The target was the arsenical resistance operon repressor.

Target sequence: MSYKELSTILKILSDSSRLEILDLLSCGELCACDLLEHFQFSQPTLSHHMKSLVDNELVTTRKDGNKHWYQLNHAILDDIIQNLNIINTSNQRCVCKNVKSGDC

Starting nanobody, numbered sequentially along its chain: QVQLQESGGGLVQPGGSLRLSCAASGFLFFLAKMSWVRQAPGEGREWVSFISSYDREIYYADSVKGRFTIARDNVKNTLYLLMDSLKSDDTAVYYCAKRIATTSEQPEYYWGQGTQVTVSS

All structures and binding changes described here are computational predictions, not experimental observations.

The first round made the edit K98N in the binder's CDR3. The lysine had formed a salt bridge with target E57 and a hydrogen bond to the backbone of target D55. Following K98N, the complex showed greatly impaired predicted binding, and the starting design remained the parent, the design on which further edits were made. The variant could not be placed reliably on the target. Asparagine is shorter than lysine and uncharged, so it probably could neither reach those partners nor complement the acidic E57.

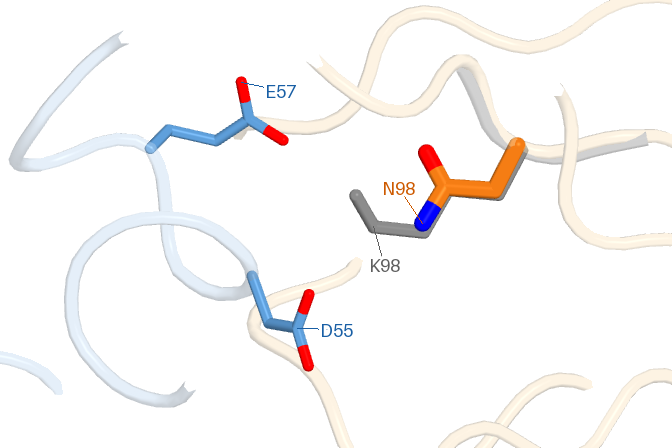
K98N laid onto the parent's pose near target D55 and E57, with the old side chain gray, the new one orange and target residues blue. Throughout, dashed lines are the polar contacts of just the one model drawn; the discussion ignores those that don't recur across predictions.

Round two paired L28Y in CDR1 with A101L in CDR3. Binder L28 had nestled against target T8, I9, I12 and N56, its backbone hydrogen-bonding to N56. Binder A101 had rested on target T60 and shared a backbone-to-backbone hydrogen bond with T61. The predicted outcome for binding was a steep decline, and the pair was dropped. No dependable bound arrangement emerged. Both edits added bulk at close contacts, so crowding at either site was plausible.

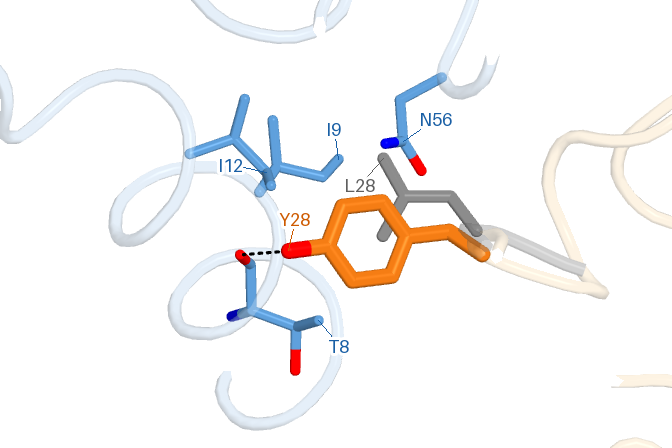
L28Y beside target T8, I9, I12 and N56.

Round three combined L28R and F30N in CDR1. Alongside the leucine's patch around target I9 and I12, binder F30 had lain against target M1, E5 and I9. The pair was a large predicted loss for binding and was discarded. The binding geometry became uncertain. A charged and a polar side chain would likely cover this largely nonpolar surface poorly, although their separate effects were unknown.

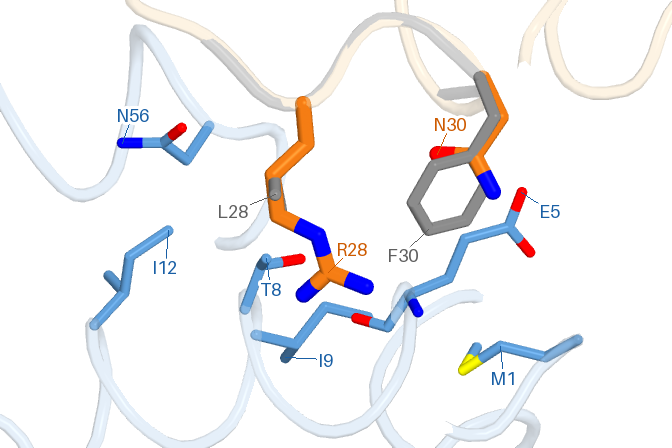
L28R and F30N laid onto the parent's pose, with target M1, E5, T8, I9, I12 and N56.

Round four introduced Y54R in CDR2 and Y110H in CDR3. Binder Y54 had leaned on target D79 and hydrogen-bonded to it, while binder Y110 had hydrogen-bonded to target K51 and D55 and rested against the latter. In comparison to the parent, the variant showed little change in predicted affinity, and the parent was kept. The new R54 only grazed target M1, and H110 retained a hydrogen bond to target D55. Neither tyrosine therefore seemed indispensable, though opposing effects could have cancelled.

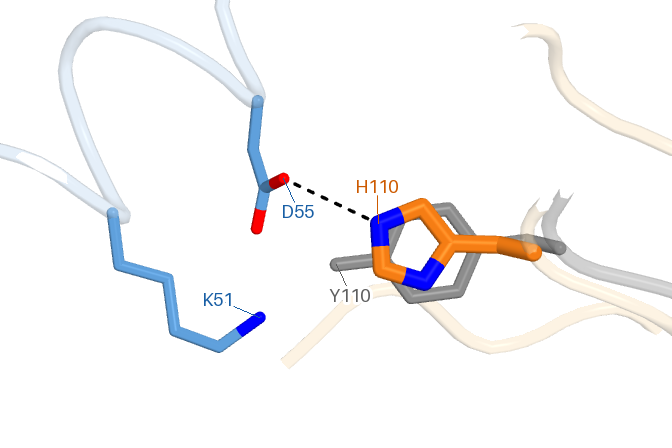
Y110H with target K51 and D55.

Round five made the neighboring CDR1 edits L31K and A32H. Binder L31 had sat among target I9, E57 and I76, whereas A32 had only brushed E57. Once both were in the sequence, computed affinity was far lower, so neither was retained. There was no trustworthy pose to inspect. Lysine might have paired with E57, but placing its charge between isoleucines could be costly, and the larger histidine may also have lacked room.

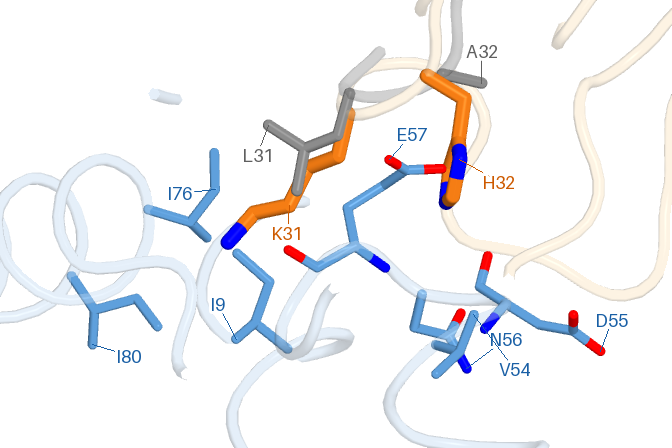
L31K and A32H laid onto the parent's pose, with target I9, V54, D55, N56, E57, I76 and I80.

Round six tried S104T in CDR3, where the serine had hydrogen-bonded to the backbone of target K63. Versus the parent, S104T was predicted to bind about equally well, and it was not adopted. Threonine lost that bond and made only glancing contact with K63, which suggested that the serine's bond contributed little.

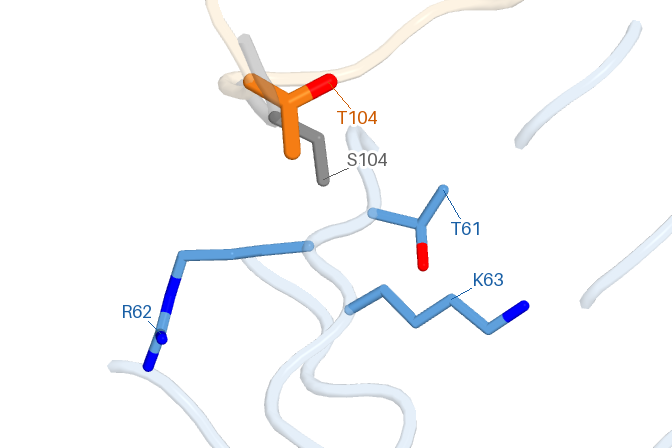
S104T alongside target T61, R62 and K63.

Round seven made the single edit A101T, at the CDR3 alanine that lay against target T60 and paired with the backbone of T61. Following A101T, the modelled complex showed severely impaired binding, and the alanine stayed. The variant had no well-defined placement. Backbone pairing holds two chains close together, so a side chain that branches right beside its backbone may have been hard to fit.

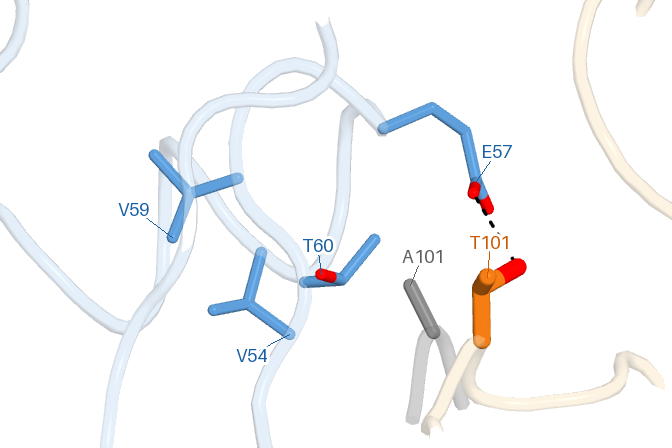
A101T among target V54, E57, V59 and T60.

In round eight, the edit D55G was made to the binder's CDR2. This aspartate, distinct from the target's D55, had no persistent contact with the target. The computed outcome for binding was essentially no change, and the parent stood. Glycine made no lasting contact either, consistent with a position outside the interface.

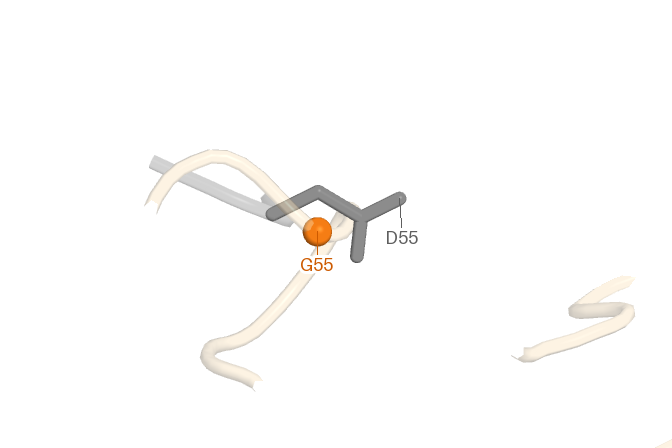
The binder's D55G, with no target residue near enough to draw.

Round nine tested A101H, again replacing the methyl group that met target T60. A101H was a heavy loss for predicted binding and was set aside. Its contacts could not be assigned with confidence. Histidine and threonine differ considerably in shape and chemistry, but both are larger than alanine, which pointed to limited space beside the target strand.

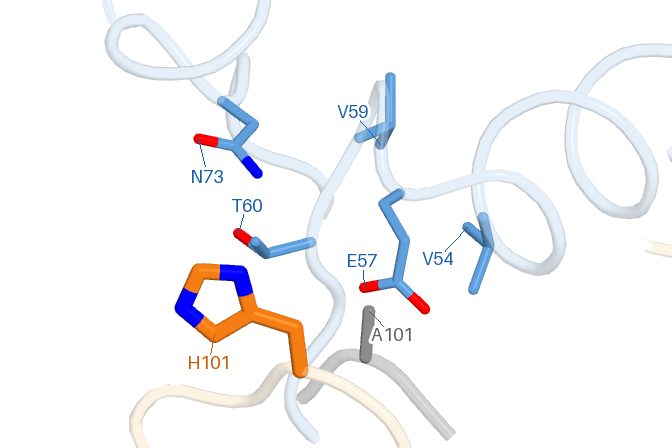
A101H with target V54, E57, V59, T60 and N73.

Round ten made L28Q alone, at the CDR1 leucine touching target T8, I9, I12 and N56. In comparison to the parent, the binder carrying L28Q showed a large loss of predicted affinity, so leucine was kept. No convincing pose was found. Glutamine is roughly leucine's size, so the likely problem was polarity: its amide would give up water to sit beside isoleucine side chains that offer no hydrogen bonds.

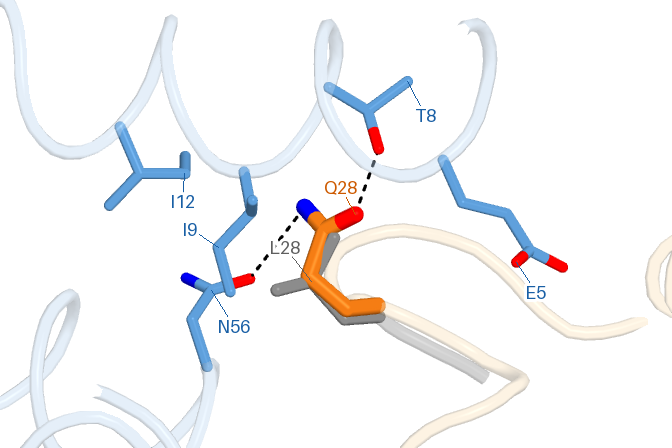
L28Q with target E5, T8, I9, I12 and N56.

Round eleven joined L31I in CDR1 with I100T in CDR3. Binder L31 had contacted target I9, E57 and I76, and I100 had just reached target V54. Once these edits were in place, expected affinity was much lower, and both were dropped. The binder's position on the target was unresolved. Moving the branch point at 31 may have spoiled a close fit, or the more polar residue at 100 may have unsettled CDR3; the round could not distinguish these explanations.

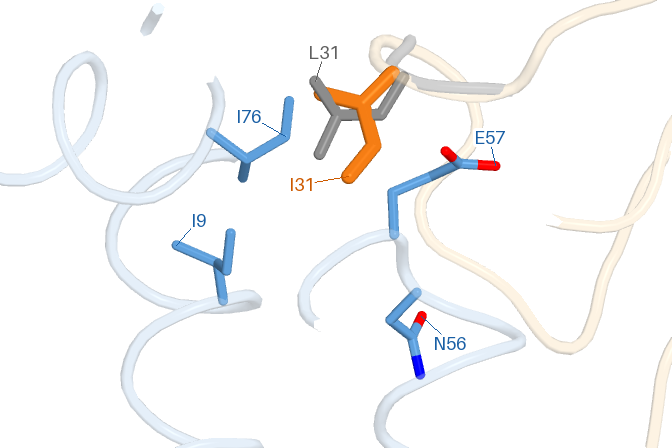
L31I with target I9, N56, E57 and I76.

Round twelve brought T102S and S104D into CDR3. Binder T102 had hydrogen-bonded to the backbone of target T61, and S104 to that of target K63. Versus the parent, the pair was predicted to bind better, and this variant became the new parent. S102 only skimmed target T60 and T61, while D104 kept the bond to K63 and also settled against target R62. A negative side chain beside arginine and lysine offered a plausible electrostatic explanation, though the gain belonged to the two edits together.

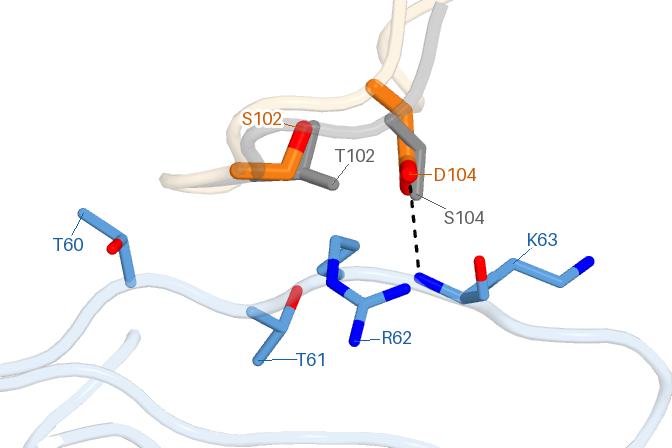
S104D and T102S along target T60, T61, R62 and K63.

Round thirteen applied L28A and S102T to this new parent. Binder L28 had covered target T8, I9, I12 and N56, and S102 had lightly touched target T60 and T61. Following both edits, the complex showed roughly unchanged predicted binding, and the parent was retained. A28 kept only its contact and backbone hydrogen bond with N56, and binder F30 lost contact with target I9. T102 regained its bond to the T61 backbone and pressed against that residue. It may have compensated for the smaller CDR1 footprint, or leaving the nonpolar patch partly empty may simply have cost less than putting glutamine there.

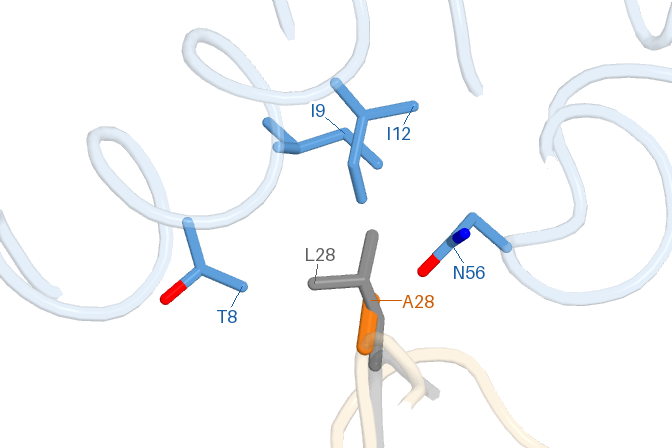
L28A facing target T8, I9, I12 and N56.

Round fourteen made two edits to the binder, A101Q and S102T. A101 had sat against target T60 with its backbone bonded to T61, and S102 had been in faint contact with both. The predicted outcome for binding was a decline, and the pair was not carried forward. Q101 preserved the backbone pairing and added a hydrogen bond to T60, while T102 again contacted T61 and bonded to its backbone. These added contacts did not explain the result. Given the earlier edits at 101, the cost of accommodating a larger side chain was a reasonable suspect.

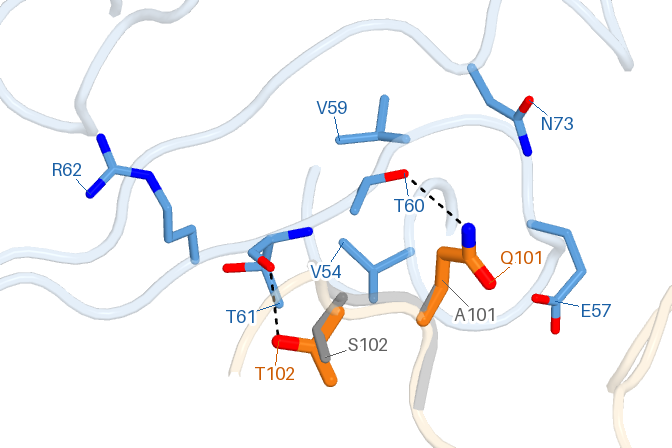
A101Q and S102T with target V54, E57, V59, T60, T61, R62 and N73.

Round fifteen tried S53E in CDR2, where the serine had made no sustained contact with the target. S53E was a gain for predicted binding and joined T102S and S104D in the parent. The glutamate had no regular partner on the target either, so direct contacts did not account for the gain. Longer-range electrostatics or an effect on loop shape were possibilities only.

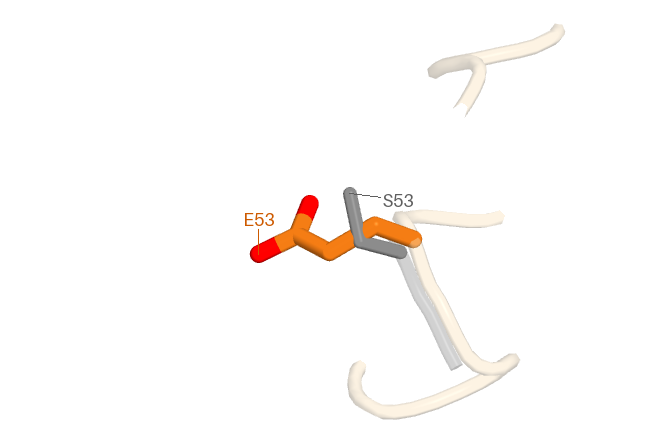
S53E, with no target residue close enough to be shown.

Round sixteen made S102P, at the CDR3 serine that lay just within reach of target T60 and T61. In comparison to the parent, the binder carrying S102P showed a sharp loss of computed affinity, and serine stayed. No reliable complex was obtained. Proline restricts the backbone in a way that serine and threonine do not, and it probably distorted the stretch where binder A101 and T103 paired with target T61.

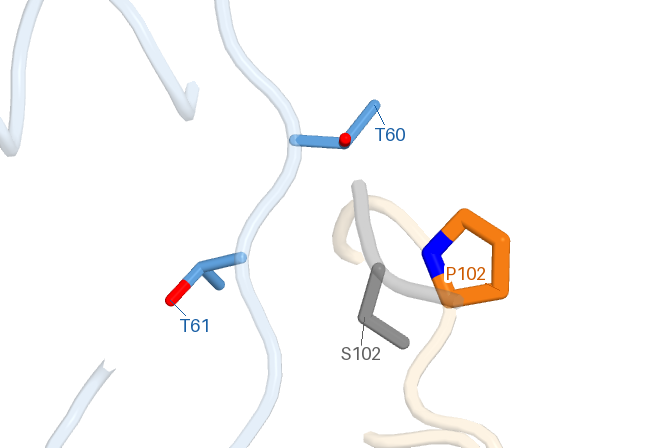
S102P next to target T60 and T61.

Round seventeen combined L31Y and D104Q. In this parent, binder L31 had touched target E57 and I76, and D104 had lain against target R62 and K63 while bonding to the K63 backbone. Once both edits were present, predicted affinity was far lower, and they were rejected. Y31 spread across target M1, I9, E57, I76 and D79 and hydrogen-bonded to D79, while binder Y54 lost its own bond to that residue. Q104 kept only the R62 contact. The tyrosine may have displaced its neighbor, and losing the charge and hydrogen bond at 104 may also have mattered.

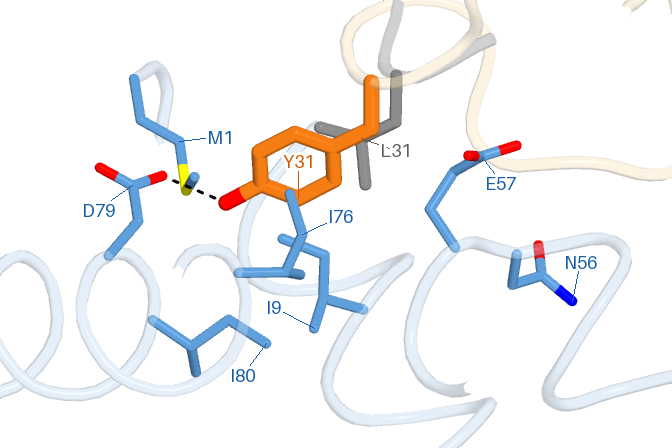
L31Y with target M1, I9, N56, E57, I76, D79 and I80.

Round eighteen paired L31V with A101M, changing the binder's leucine at target E57 and I76 and its alanine at target T60 and T61. Versus the parent, the variant was modelled to bind much worse, and it was discarded. V31 reached the same partners, and M101 kept the T60 contact and backbone pairing but lost another hydrogen bond to T61. Elsewhere, binder F30 gained contact with target M1, and binder D104 came away from target R62. Methionine may have nudged CDR3 out of position, although a looser fit by valine could also have contributed.

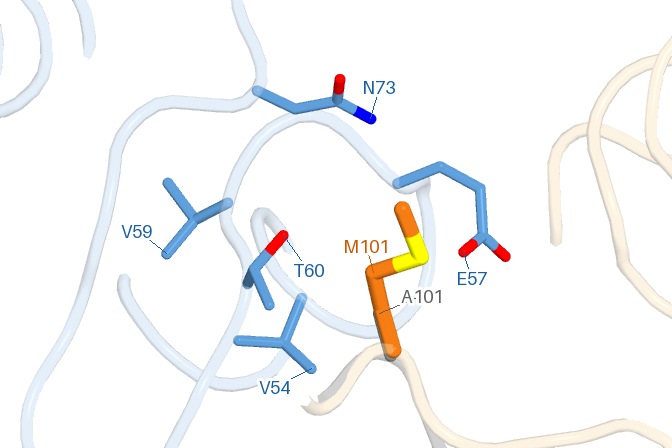
A101M with target V54, E57, V59, T60 and N73.

Round nineteen made S102T and D104S, restoring the original CDR3 while keeping binder E53. S102 had grazed target T60 and T61, and D104 had engaged target R62 and K63. Following these edits, the complex showed impaired predicted binding, and the parent was kept. T102 rested on T61 and bonded to its backbone, while S104 held the K63 backbone bond but no longer lay against either basic residue. This mirrored round twelve and again suggested a benefit from aspartate, without isolating it.

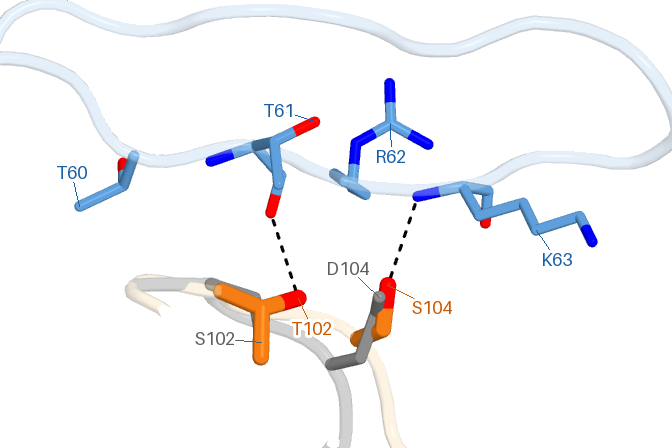
D104S and S102T along target T60, T61, R62 and K63.

The best design overall came from round fifteen and carried S53E, T102S and S104D. It was predicted to bind far better than the starting nanobody, with moderate confidence in the modelled interface.

Final sequence: QVQLQESGGGLVQPGGSLRLSCAASGFLFFLAKMSWVRQAPGEGREWVSFISEYDREIYYADSVKGRFTIARDNVKNTLYLLMDSLKSDDTAVYYCAKRIASTDEQPEYYWGQGTQVTVSS

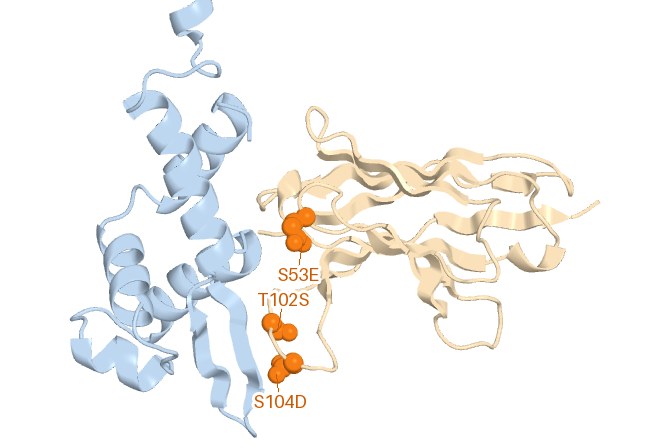
The whole final complex, with the target pale blue, the binder pale orange and the side chains changed by S53E, T102S and S104D as orange spheres.

For this target, the predictions favored a CDR3 that ran closely along the strand from target T60 to K63, with binder positions 101 and 103 pairing with the T61 backbone. That meant a small alanine at 101, since every variant with a larger residue there fared worse, and no proline at 102. Serine at 102 together with aspartate at 104, beside target R62 and K63, was the preferred combination. Binder position 98 called for the long, positive lysine facing target E57, and glutamate was favored at binder position 53 for reasons the contacts did not reveal.

In CDR1, the predictions favored nonpolar side chains at 28, 30 and 31 against the target's helical surface around I9, I12 and I76. Position 28 accepted leucine, or alanine in one paired edit, but not glutamine. F30 and L31 appeared best left alone, though they were only ever changed alongside other residues, while binder Y54 and Y110 seemed more forgiving. The things to avoid were polar or charged groups on the nonpolar patch, extra bulk beside the strand, and the assumption that added contacts mean stronger predicted binding.